# Side-chain changes in a nanobody directed at a Clostridiaceae prohead protease

The site on this Clostridiaceae prohead protease posed a problem of mixed chemistry. Its strands and loops placed hydrophobic side chains among acidic and basic ones, so a binder had to cover nonpolar surface without burying charges unpaired. All structures were generated computationally, and all effects on binding were predicted from them rather than measured.

Target sequence: MIMREKLKKDLFDKRITDIVANRIYLIHVPEGEECGDIYIEYMFYNKSKTDYSSNRALYRKHYIQIDIFSIGDFTDLENALEEVLQEKGYCDIESVDGFEEKTKLYTLKYRCTYKERLNA

Starting nanobody (VHH) sequence: QVQLVETGGGLVQAGGSLRLSCAASGNIDSDYVMGWYRQAPGKQRELVAAITYEGFIGYADSVQGRFTISRDNAKNAVYLQMNSLTPEDTAVYFCNAHERPGPPGYKREFYWGQGTQVTVSS

Modelled complex:
Amino acid sequence: MIMREKLKKDLFDKRITDIVANRIYLIHVPEGEECGDIYIEYMFYNKSKTDYSSNRALYRKHYIQIDIFSIGDFTDLENALEEVLQEKGYCDIESVDGFEEKTKLYTLKYRCTYKERLNA
Amino acid sequence: QVQLVETGGGLVQAGGSLRLSCAASGNIDSDYVMGWYRQAPGKQRELVAAITYEGFIGYADSVQGRFTISRDNAKNAVYLQMNSLTPEDTAVYFCNAHERPGPPGYKREFYWGQGTQVTVSS
Repeated sequence: MIMREKLKKDLFDKRITDIVANRIYLIHVPEGEECGDIYIEYMFYNKSKTDYSSNRALYRKHYIQIDIFSIGDFTDLENALEEVLQEKGYCDIESVDGFEEKTKLYTLKYRCTYKERLNA
Repeated sequence: QVQLVETGGGLVQAGGSLRLSCAASGNIDSDYVMGWYRQAPGKQRELVAAITYEGFIGYADSVQGRFTISRDNAKNAVYLQMNSLTPEDTAVYFCNAHERPGPPGYKREFYWGQGTQVTVSS
């Protein structure tokens, strides 16, 4: 399974979708779409030179950012996301909370990694 | 006001490569996602690739592994390297810059370039 497809599948876990429904977006939200009171964006950091040591590598390490945006409390979503990420094999899980002044949204930005085993 | 100017389109044989460039005039700050969309005749405009100020990326499934997006924040420019082109990649390619989403009712700024034609012949 391609890594982007895996992350999407993992984020659409019921524990998460019970809170945000289908408001889980790859890097962009379509023009005109309303994101509601709480939603998720996810994205990848892809510097191919640093992510590929050689064609002989046994693993590819993916760097992932997952952002929670909320007009208020995100504790239930925070707990759900951490459970899913740990259960599904994501590592190096860190988060930073913040506040976006222009939009008046609270943010919780997760960064994590996933090691994909490469088959020859 | 932000204006986006695309360059680098043209005619290329299947299997070939092209590099698109887009420069923004005006103030694009760290709150904007930049990217590329394309529209083939009779089809809706679709995402090709997008990149954040911090360098995080998303690709459409159809271009993953063949296209590479990059961004030069000092120049307010975004680039799309397109390799292994097929006739299905033929479209007008549009540069885009848009704000992150906001709460209900917030009207996000979206800026579009005029588009550049890419034609891939068999």

Residues were numbered sequentially along each chain, not by an antibody convention. In the starting model, the nanobody's first binding loop, CDR1, lay by target Lys102. CDR2 met target Ile27 and the strand carrying Met43 and Phe44, while CDR3 spanned the target loops around Val29 and Thr103. Framework residues reached target Arg4 and His28.

## 1. Gly55→Tyr and Arg100→Glu

In our computational screen, Gly55→Tyr in CDR2 with Arg100→Glu in CDR3 was predicted to weaken binding greatly, and the starting design remained the running best. Binder Gly55 had grazed target Phe44 and Tyr45, while binder Arg100 had formed a salt bridge with target Glu100 and lain near target Lys109. The variant could not be placed reliably. Charge reversal beside an acidic residue and added bulk at position 55 were both possible causes.

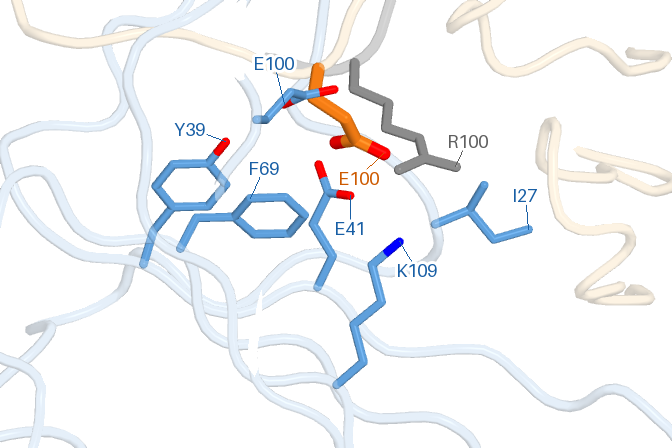
Binder Arg100→Glu is shown with target Glu41, Glu100 and Lys109, with the old side chain gray, the new one orange and target residues blue. These views use one predicted model apiece and draw its polar contacts as dashes; the description keeps to bonds found in a majority of the models.

## 2. Asp31→Arg and Phe56→Gly

Against the target, the design with Asp31→Arg in CDR1 and Phe56→Gly in CDR2 was predicted to perform better than the running best, and both changes were carried forward. Binder Asp31 had paired with target Lys102. Arginine instead formed a salt bridge with target Glu100 and rested against Lys102 despite their like charges. Binder Phe56 had contacted target Met43, Phe44, Tyr45, Gln65 and Arg111, and glycine gave up nearly all of this. The new ion pair or relief of crowding may have helped, but the effects were not separated.

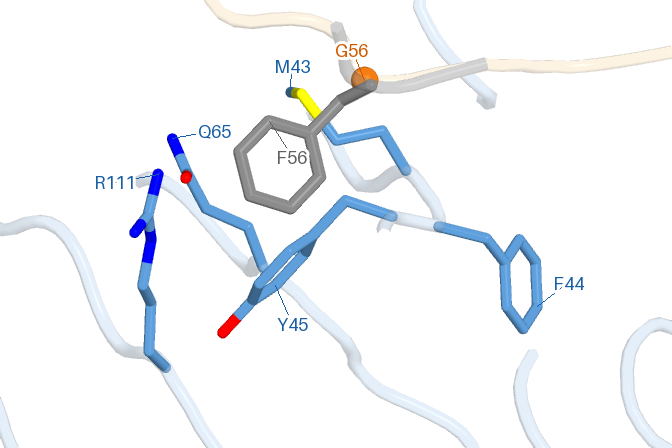
Binder Phe56→Gly is shown with target Met43, Phe44, Tyr45, Gln65 and Arg111.

## 3. Arg108→Phe

By the model's reckoning, the CDR3 variant Arg108→Phe was a far weaker binder than the running best, and it was dropped. Binder Arg108 had lain against target Val29 and hydrogen-bonded to the backbone of Val29 and Pro30. A phenyl ring cannot donate such bonds, which probably explained why no dependable binding geometry emerged.

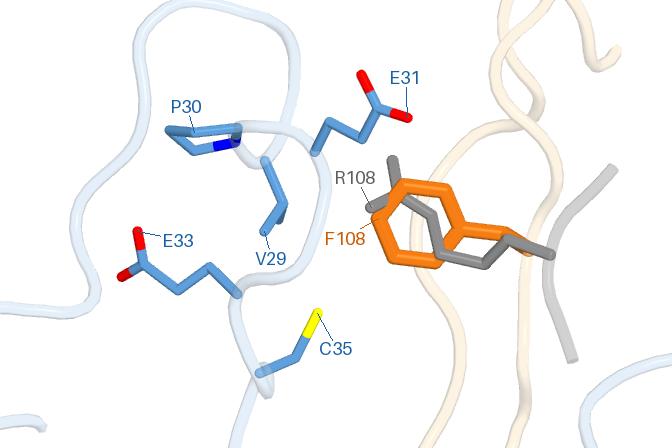
Binder Arg108→Phe is shown with target Val29, Pro30 and Glu31.

## 4. Thr52→Tyr and Gly56→Arg

The CDR2 changes Thr52→Tyr and Gly56→Arg were together predicted to weaken binding sharply and were not kept. Binder Thr52 had fitted against target Ile27 and Met43, which binder Gly56 also approached. Two large side chains may have overfilled this region, although the variant's placement was too uncertain to show a clash.

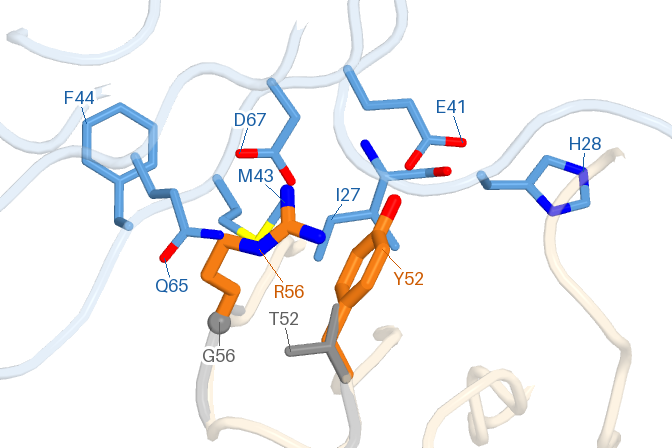
Binder Thr52→Tyr and Gly56→Arg are overlaid on the earlier design's pose, with target Ile27, Met43 and Phe44.

## 5. Pro101→Lys and Pro103→Asp

The design with Pro101→Lys and Pro103→Asp in CDR3 performed far worse than the running best in the calculations and was discarded. Binder Pro101 had contacted target Val29, Cys35 and Tyr39, with a backbone hydrogen bond to the last. Binder Pro103 had rested on target Thr103 and Leu105. No trustworthy complex was obtained, perhaps because the changes both loosened the loop and brought charges onto largely nonpolar surface.

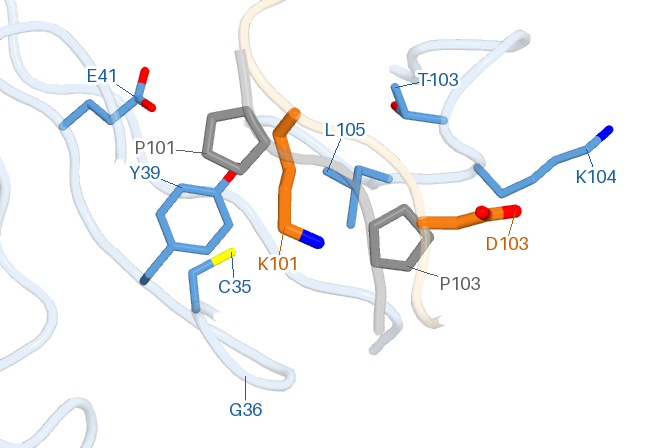
Binder Pro101→Lys and Pro103→Asp are shown with target Cys35, Tyr39, Thr103 and Leu105.

## 6. Arg100→His and Gly105→Leu

The model rated the CDR3 variant with Arg100→His and Gly105→Leu a much weaker binder than the running best, which was retained. At this stage binder Arg100 had merely lain near the like-charged target Lys109, and binder Gly105 had scarcely reached target Glu34. These sparse contacts did not explain the loss, and the variant's orientation was unresolved.

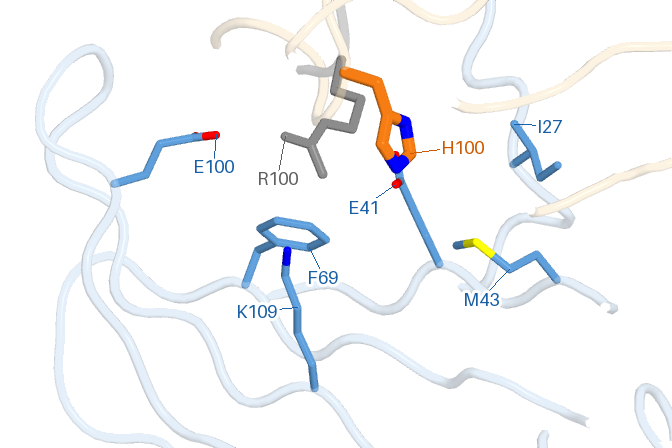
Binder Arg100→His is overlaid on the earlier design's pose, with target Glu41, Glu100 and Lys109.

## 7. Tyr106→Pro

In the screen, Tyr106→Pro in CDR3 was predicted to weaken binding severely and was rejected. Binder Tyr106 had leaned on target Thr103, whereas the proline variant had no well-defined position on the target. Proline removes the aromatic ring and restricts the backbone, so lost contact, a distorted loop or both could have been responsible.

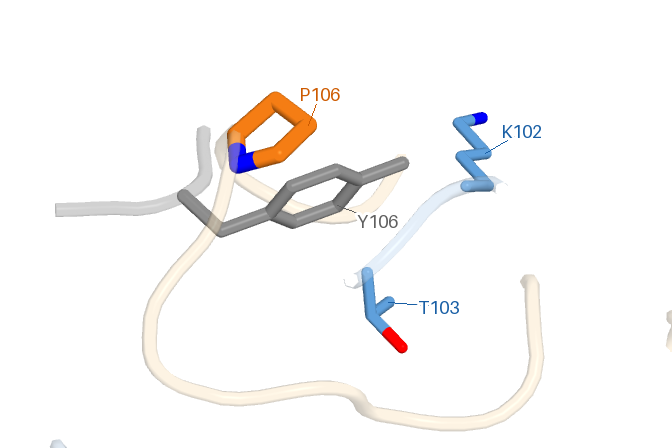
Binder Tyr106→Pro is shown with target Lys102 and Thr103.

## 8. Arg31→Ser

Against the target, the CDR1 variant Arg31→Ser was computed to perform worse than the running best, so arginine stayed. Serine lost the salt bridge to target Glu100 and only brushed target Lys102. A new contact between binder Arg100 and target Glu41 did not compensate. This single change suggested that the reach and charge of binder Arg31 outweighed any repulsion from the nearby lysine.

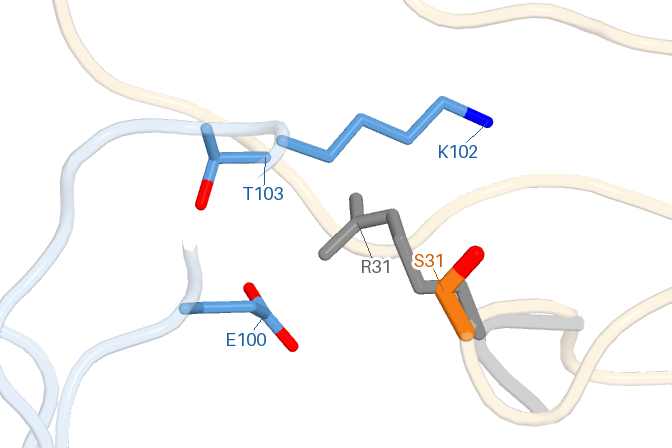
Binder Arg31→Ser is shown with target Glu100, Lys102 and Thr103.

## 9. Tyr59→Phe and Phe110→His

By the model's estimate, Tyr59→Phe in CDR2 with Phe110→His in CDR3 gave a weaker binder than the running best, and neither was kept. Binder Tyr59 had made marginal contact with target Arg4 and Leu26, and Phe59 made a backbone hydrogen bond to Arg4. Binder His110 lay against target Glu31, as phenylalanine had. The contacts offered no clear reason for the decline.

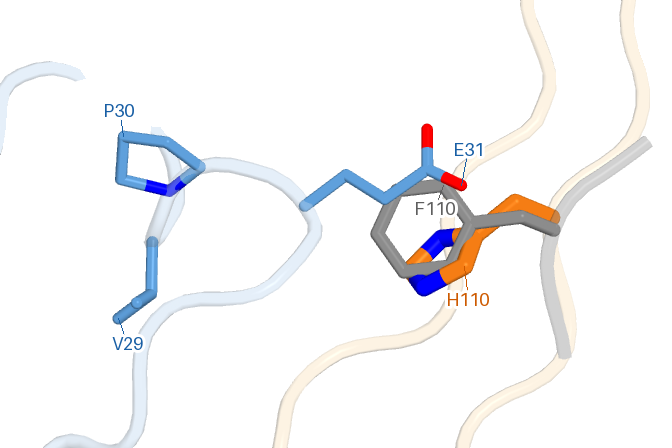
Binder Phe110→His is shown with target Val29, Pro30 and Glu31.

## 10. Thr52→Phe and Gly55→Phe

Thr52→Phe and Gly55→Phe, both in CDR2, were predicted to weaken binding greatly and were set aside. Binder Thr52 had contacted target Ile27 and Met43, but phenylalanine kept only Met43. At binder position 55, the new ring settled on target Tyr45 and Gln65, replacing glycine's slight contacts. As in design 4, the loop appeared to accommodate extra bulk poorly, although neither position was tested alone.

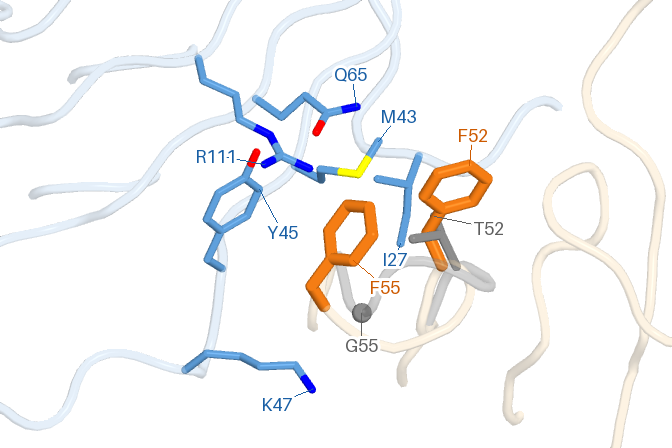
Binder Thr52→Phe and Gly55→Phe are shown with target Ile27, Met43, Tyr45 and Gln65.

## 11. Gly102→Ser

The CDR3 variant Gly102→Ser was predicted to outperform the running best and replaced it. Glycine had skimmed target Thr103 and Leu105, whereas serine contacted target Val29 and made a backbone hydrogen bond to target Tyr39. Binder Pro101 gave up those two interactions and its contact with target Cys35, and met target Glu100 instead. Binder His98 gained a hydrogen bond to target His28, and binder Arg100 reached target Met43. The benefit therefore seemed to come from a reseating of the loop that extended beyond the serine itself.

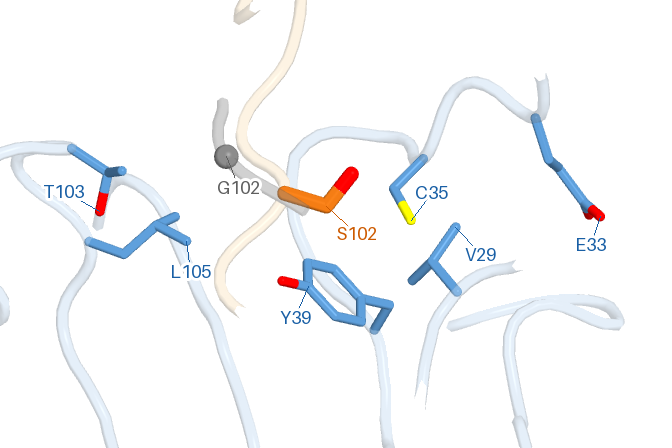
Binder Gly102→Ser is shown with target Val29, Tyr39, Thr103 and Leu105.

## 12. Ile57→Tyr and Arg100→Leu

As modelled, the design with Ile57→Tyr in CDR2 and Arg100→Leu in CDR3 bound far more weakly than the running best and was dropped. Tyrosine preserved the main-chain hydrogen bond to target Phe44 and added packing against Phe44 and Tyr45. Binder Arg100 had by now formed salt bridges with target Glu41 and Asp67 while lying against Met43 and Phe69. Leucine lost all of these, and the bond from binder His98 to target His28 also disappeared. Leaving the two acids without a partner was a likely cost.

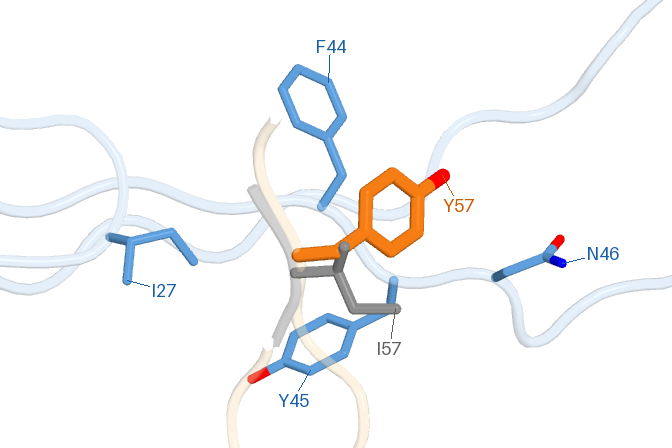
Binder Ile57→Tyr is shown with target Ile27, Phe44, Tyr45 and Asn46.

## 13. Arg100→Tyr

In our screen, Arg100→Tyr alone in CDR3 was predicted to weaken binding sharply, and arginine was retained. Tyrosine lay against target Glu41 and Phe69 and hydrogen-bonded to target Asp67, but could form neither salt bridge. Binder His98 again lost its bond to target His28. Since packing and a neutral hydrogen bond did not suffice, this acidic patch appeared to favor a positive charge.

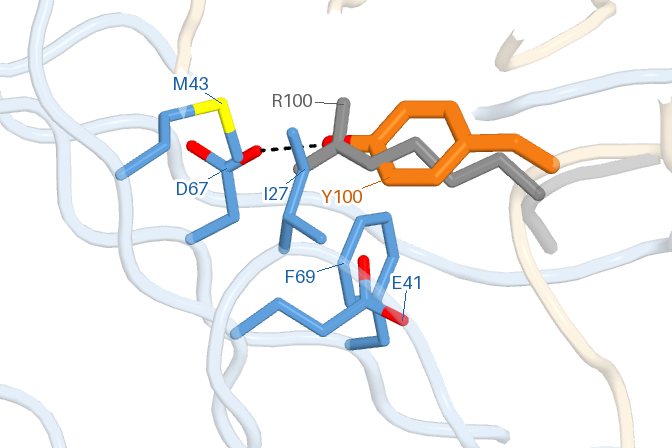
Binder Arg100→Tyr is shown with target Glu41, Met43, Asp67 and Phe69.

## 14. Arg100→Val and Pro101→Asn

The CDR3 design with Arg100→Val and Pro101→Asn performed much worse than the running best in the predictions and was discarded. Valine hardly reached target Glu41, and both salt bridges were gone. Binder Pro101 had contacted target Glu100 and Thr103, while asparagine hydrogen-bonded to that glutamate and touched target Phe69 and Leu105. Given design 13, losing arginine could have accounted for the result, leaving the effect of asparagine unknown.

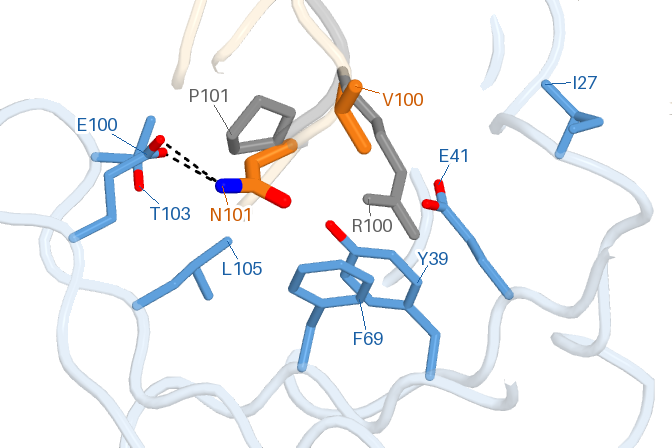
Binder Arg100→Val and Pro101→Asn are shown with target Glu41, Phe69, Glu100 and Leu105.

## 15. Glu54→Asp and Pro103→Gly

By the model's reckoning, Glu54→Asp in CDR2 with Pro103→Gly in CDR3 gave a stronger binder than the running best, and both were carried forward. The shorter acid switched its salt bridge from target Lys109 to Arg111. Glycine largely relinquished proline's contacts with target Thr103 and Leu105. Nearby, binder Pro101 exchanged target Thr103 for Phe69 and Leu105, binder Ser102 gained target Cys35, and binder Arg100 lost its packing against target Met43 and Phe69. The new ion pair, a more pliable CDR3 or both may have contributed.

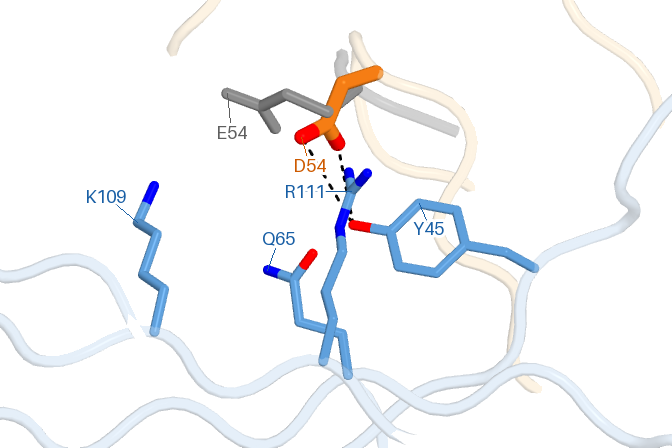
Binder Glu54→Asp is shown with target Tyr45, Gln65, Lys109 and Arg111.

## 16. Arg31→Lys and Gly55→Glu

Arg31→Lys in CDR1 with Gly55→Glu in CDR2 was predicted to weaken binding, and the running best stood. Lysine lost the salt bridge to target Glu100 yet stayed near the positive charge of target Lys102. Binder Glu55 made only glancing contact with target Phe44, Tyr45 and Asn46. Charge alone may have been insufficient at position 31, although the unpaired glutamate could also have been costly.

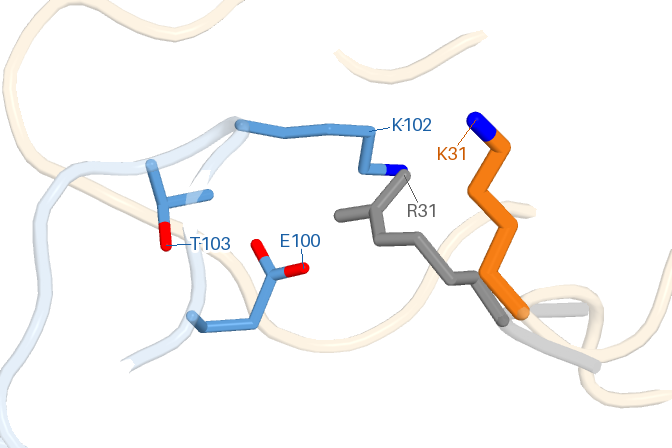
Binder Arg31→Lys is shown with target Glu100, Lys102 and Thr103.

## 17. Gly56→Asp

Against the target, the CDR2 variant Gly56→Asp was computed to perform far worse than the running best and was rejected. Glycine had sat lightly against target Ile27, Met43, Phe44 and Tyr45, and the variant yielded no reliable arrangement. A carboxylate would be costly to strip of water on this mostly hydrophobic surface, and the loop may also have benefited from glycine's flexibility.

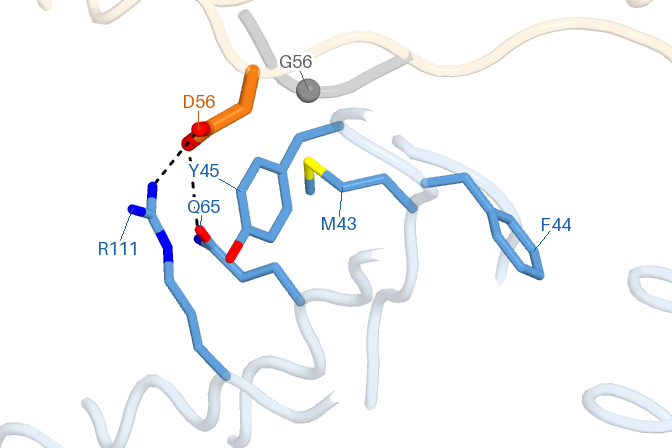
Binder Gly56→Asp is shown with target Met43, Phe44 and Tyr45.

## 18. Gly55→Glu and Gly56→Pro

The model judged the CDR2 variant with Gly55→Glu and Gly56→Pro a far weaker binder than the running best, and it was not kept. Both glycines had made only light contact. Glutamate now formed a salt bridge with target Arg111, while proline just reached target Tyr45. However, binder Ile57 lost its main-chain hydrogen bond to target Phe44, and binder Ala50 left target Ile27. Proline may have bent the loop out of register, since design 16 also carried Glu55 without these losses.

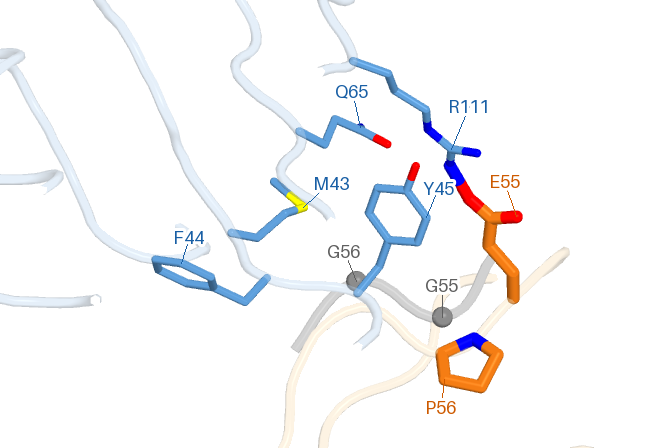
Binder Gly55→Glu and Gly56→Pro are shown with target Phe44, Tyr45 and Arg111.

## The final design and the target's preferences

Design 15 was the best overall and was predicted to bind far better than the starting nanobody. It carried Asp31→Arg, Glu54→Asp, Phe56→Gly, Gly102→Ser and Pro103→Gly, and its interface was modelled with confidence.

Final sequence: QVQLVETGGGLVQAGGSLRLSCAASGNIDSRYVMGWYRQAPGKQRELVAAITYDGGIGYADSVQGRFTISRDNAKNAVYLQMNSLTPEDTAVYFCNAHERPSGPGYKREFYWGQGTQVTVSS

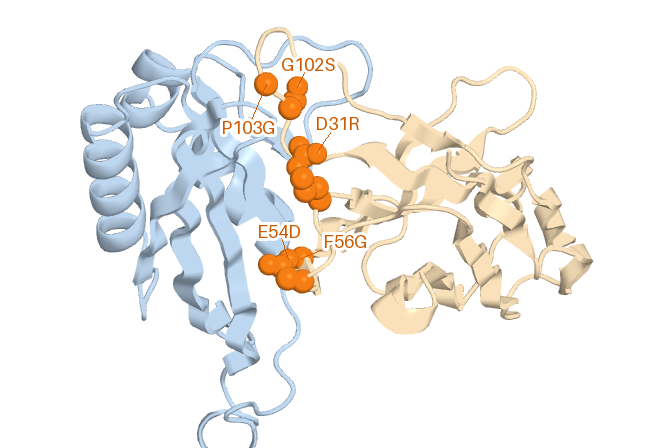
The final complex is shown with the target pale blue, the binder pale orange and the side chains that differ from the start as orange spheres.

The predictions favored arginine at three binder positions, each supported by a single change. Arg100 paired with target Glu41 and Asp67, Arg108 bonded to the target backbone at Val29 and Pro30, and Arg31 paired with target Glu100. Elsewhere in CDR3, they preferred serine to glycine at position 102, against target Val29, Cys35 and Tyr39, and tyrosine to proline at position 106, against target Lys102 and Thr103. Binder His98 and Pro101 added contacts with target His28 and Phe69, respectively, while framework Asp61 and Gln64 held target Arg4.

In CDR2, the predictions favored small residues, namely Thr52, Gly55 and Gly56, along with an intact main-chain bond from binder Ile57 to target Phe44. Binder Asp54, which paired with target Arg111, was tested only together with Gly103 in CDR3. The changes to avoid, on this computed evidence, were replacing any of the three arginines, adding bulk or charge at positions 52, 55 and 56, and introducing proline at position 56 or 106, although most of the CDR2 evidence came from paired changes.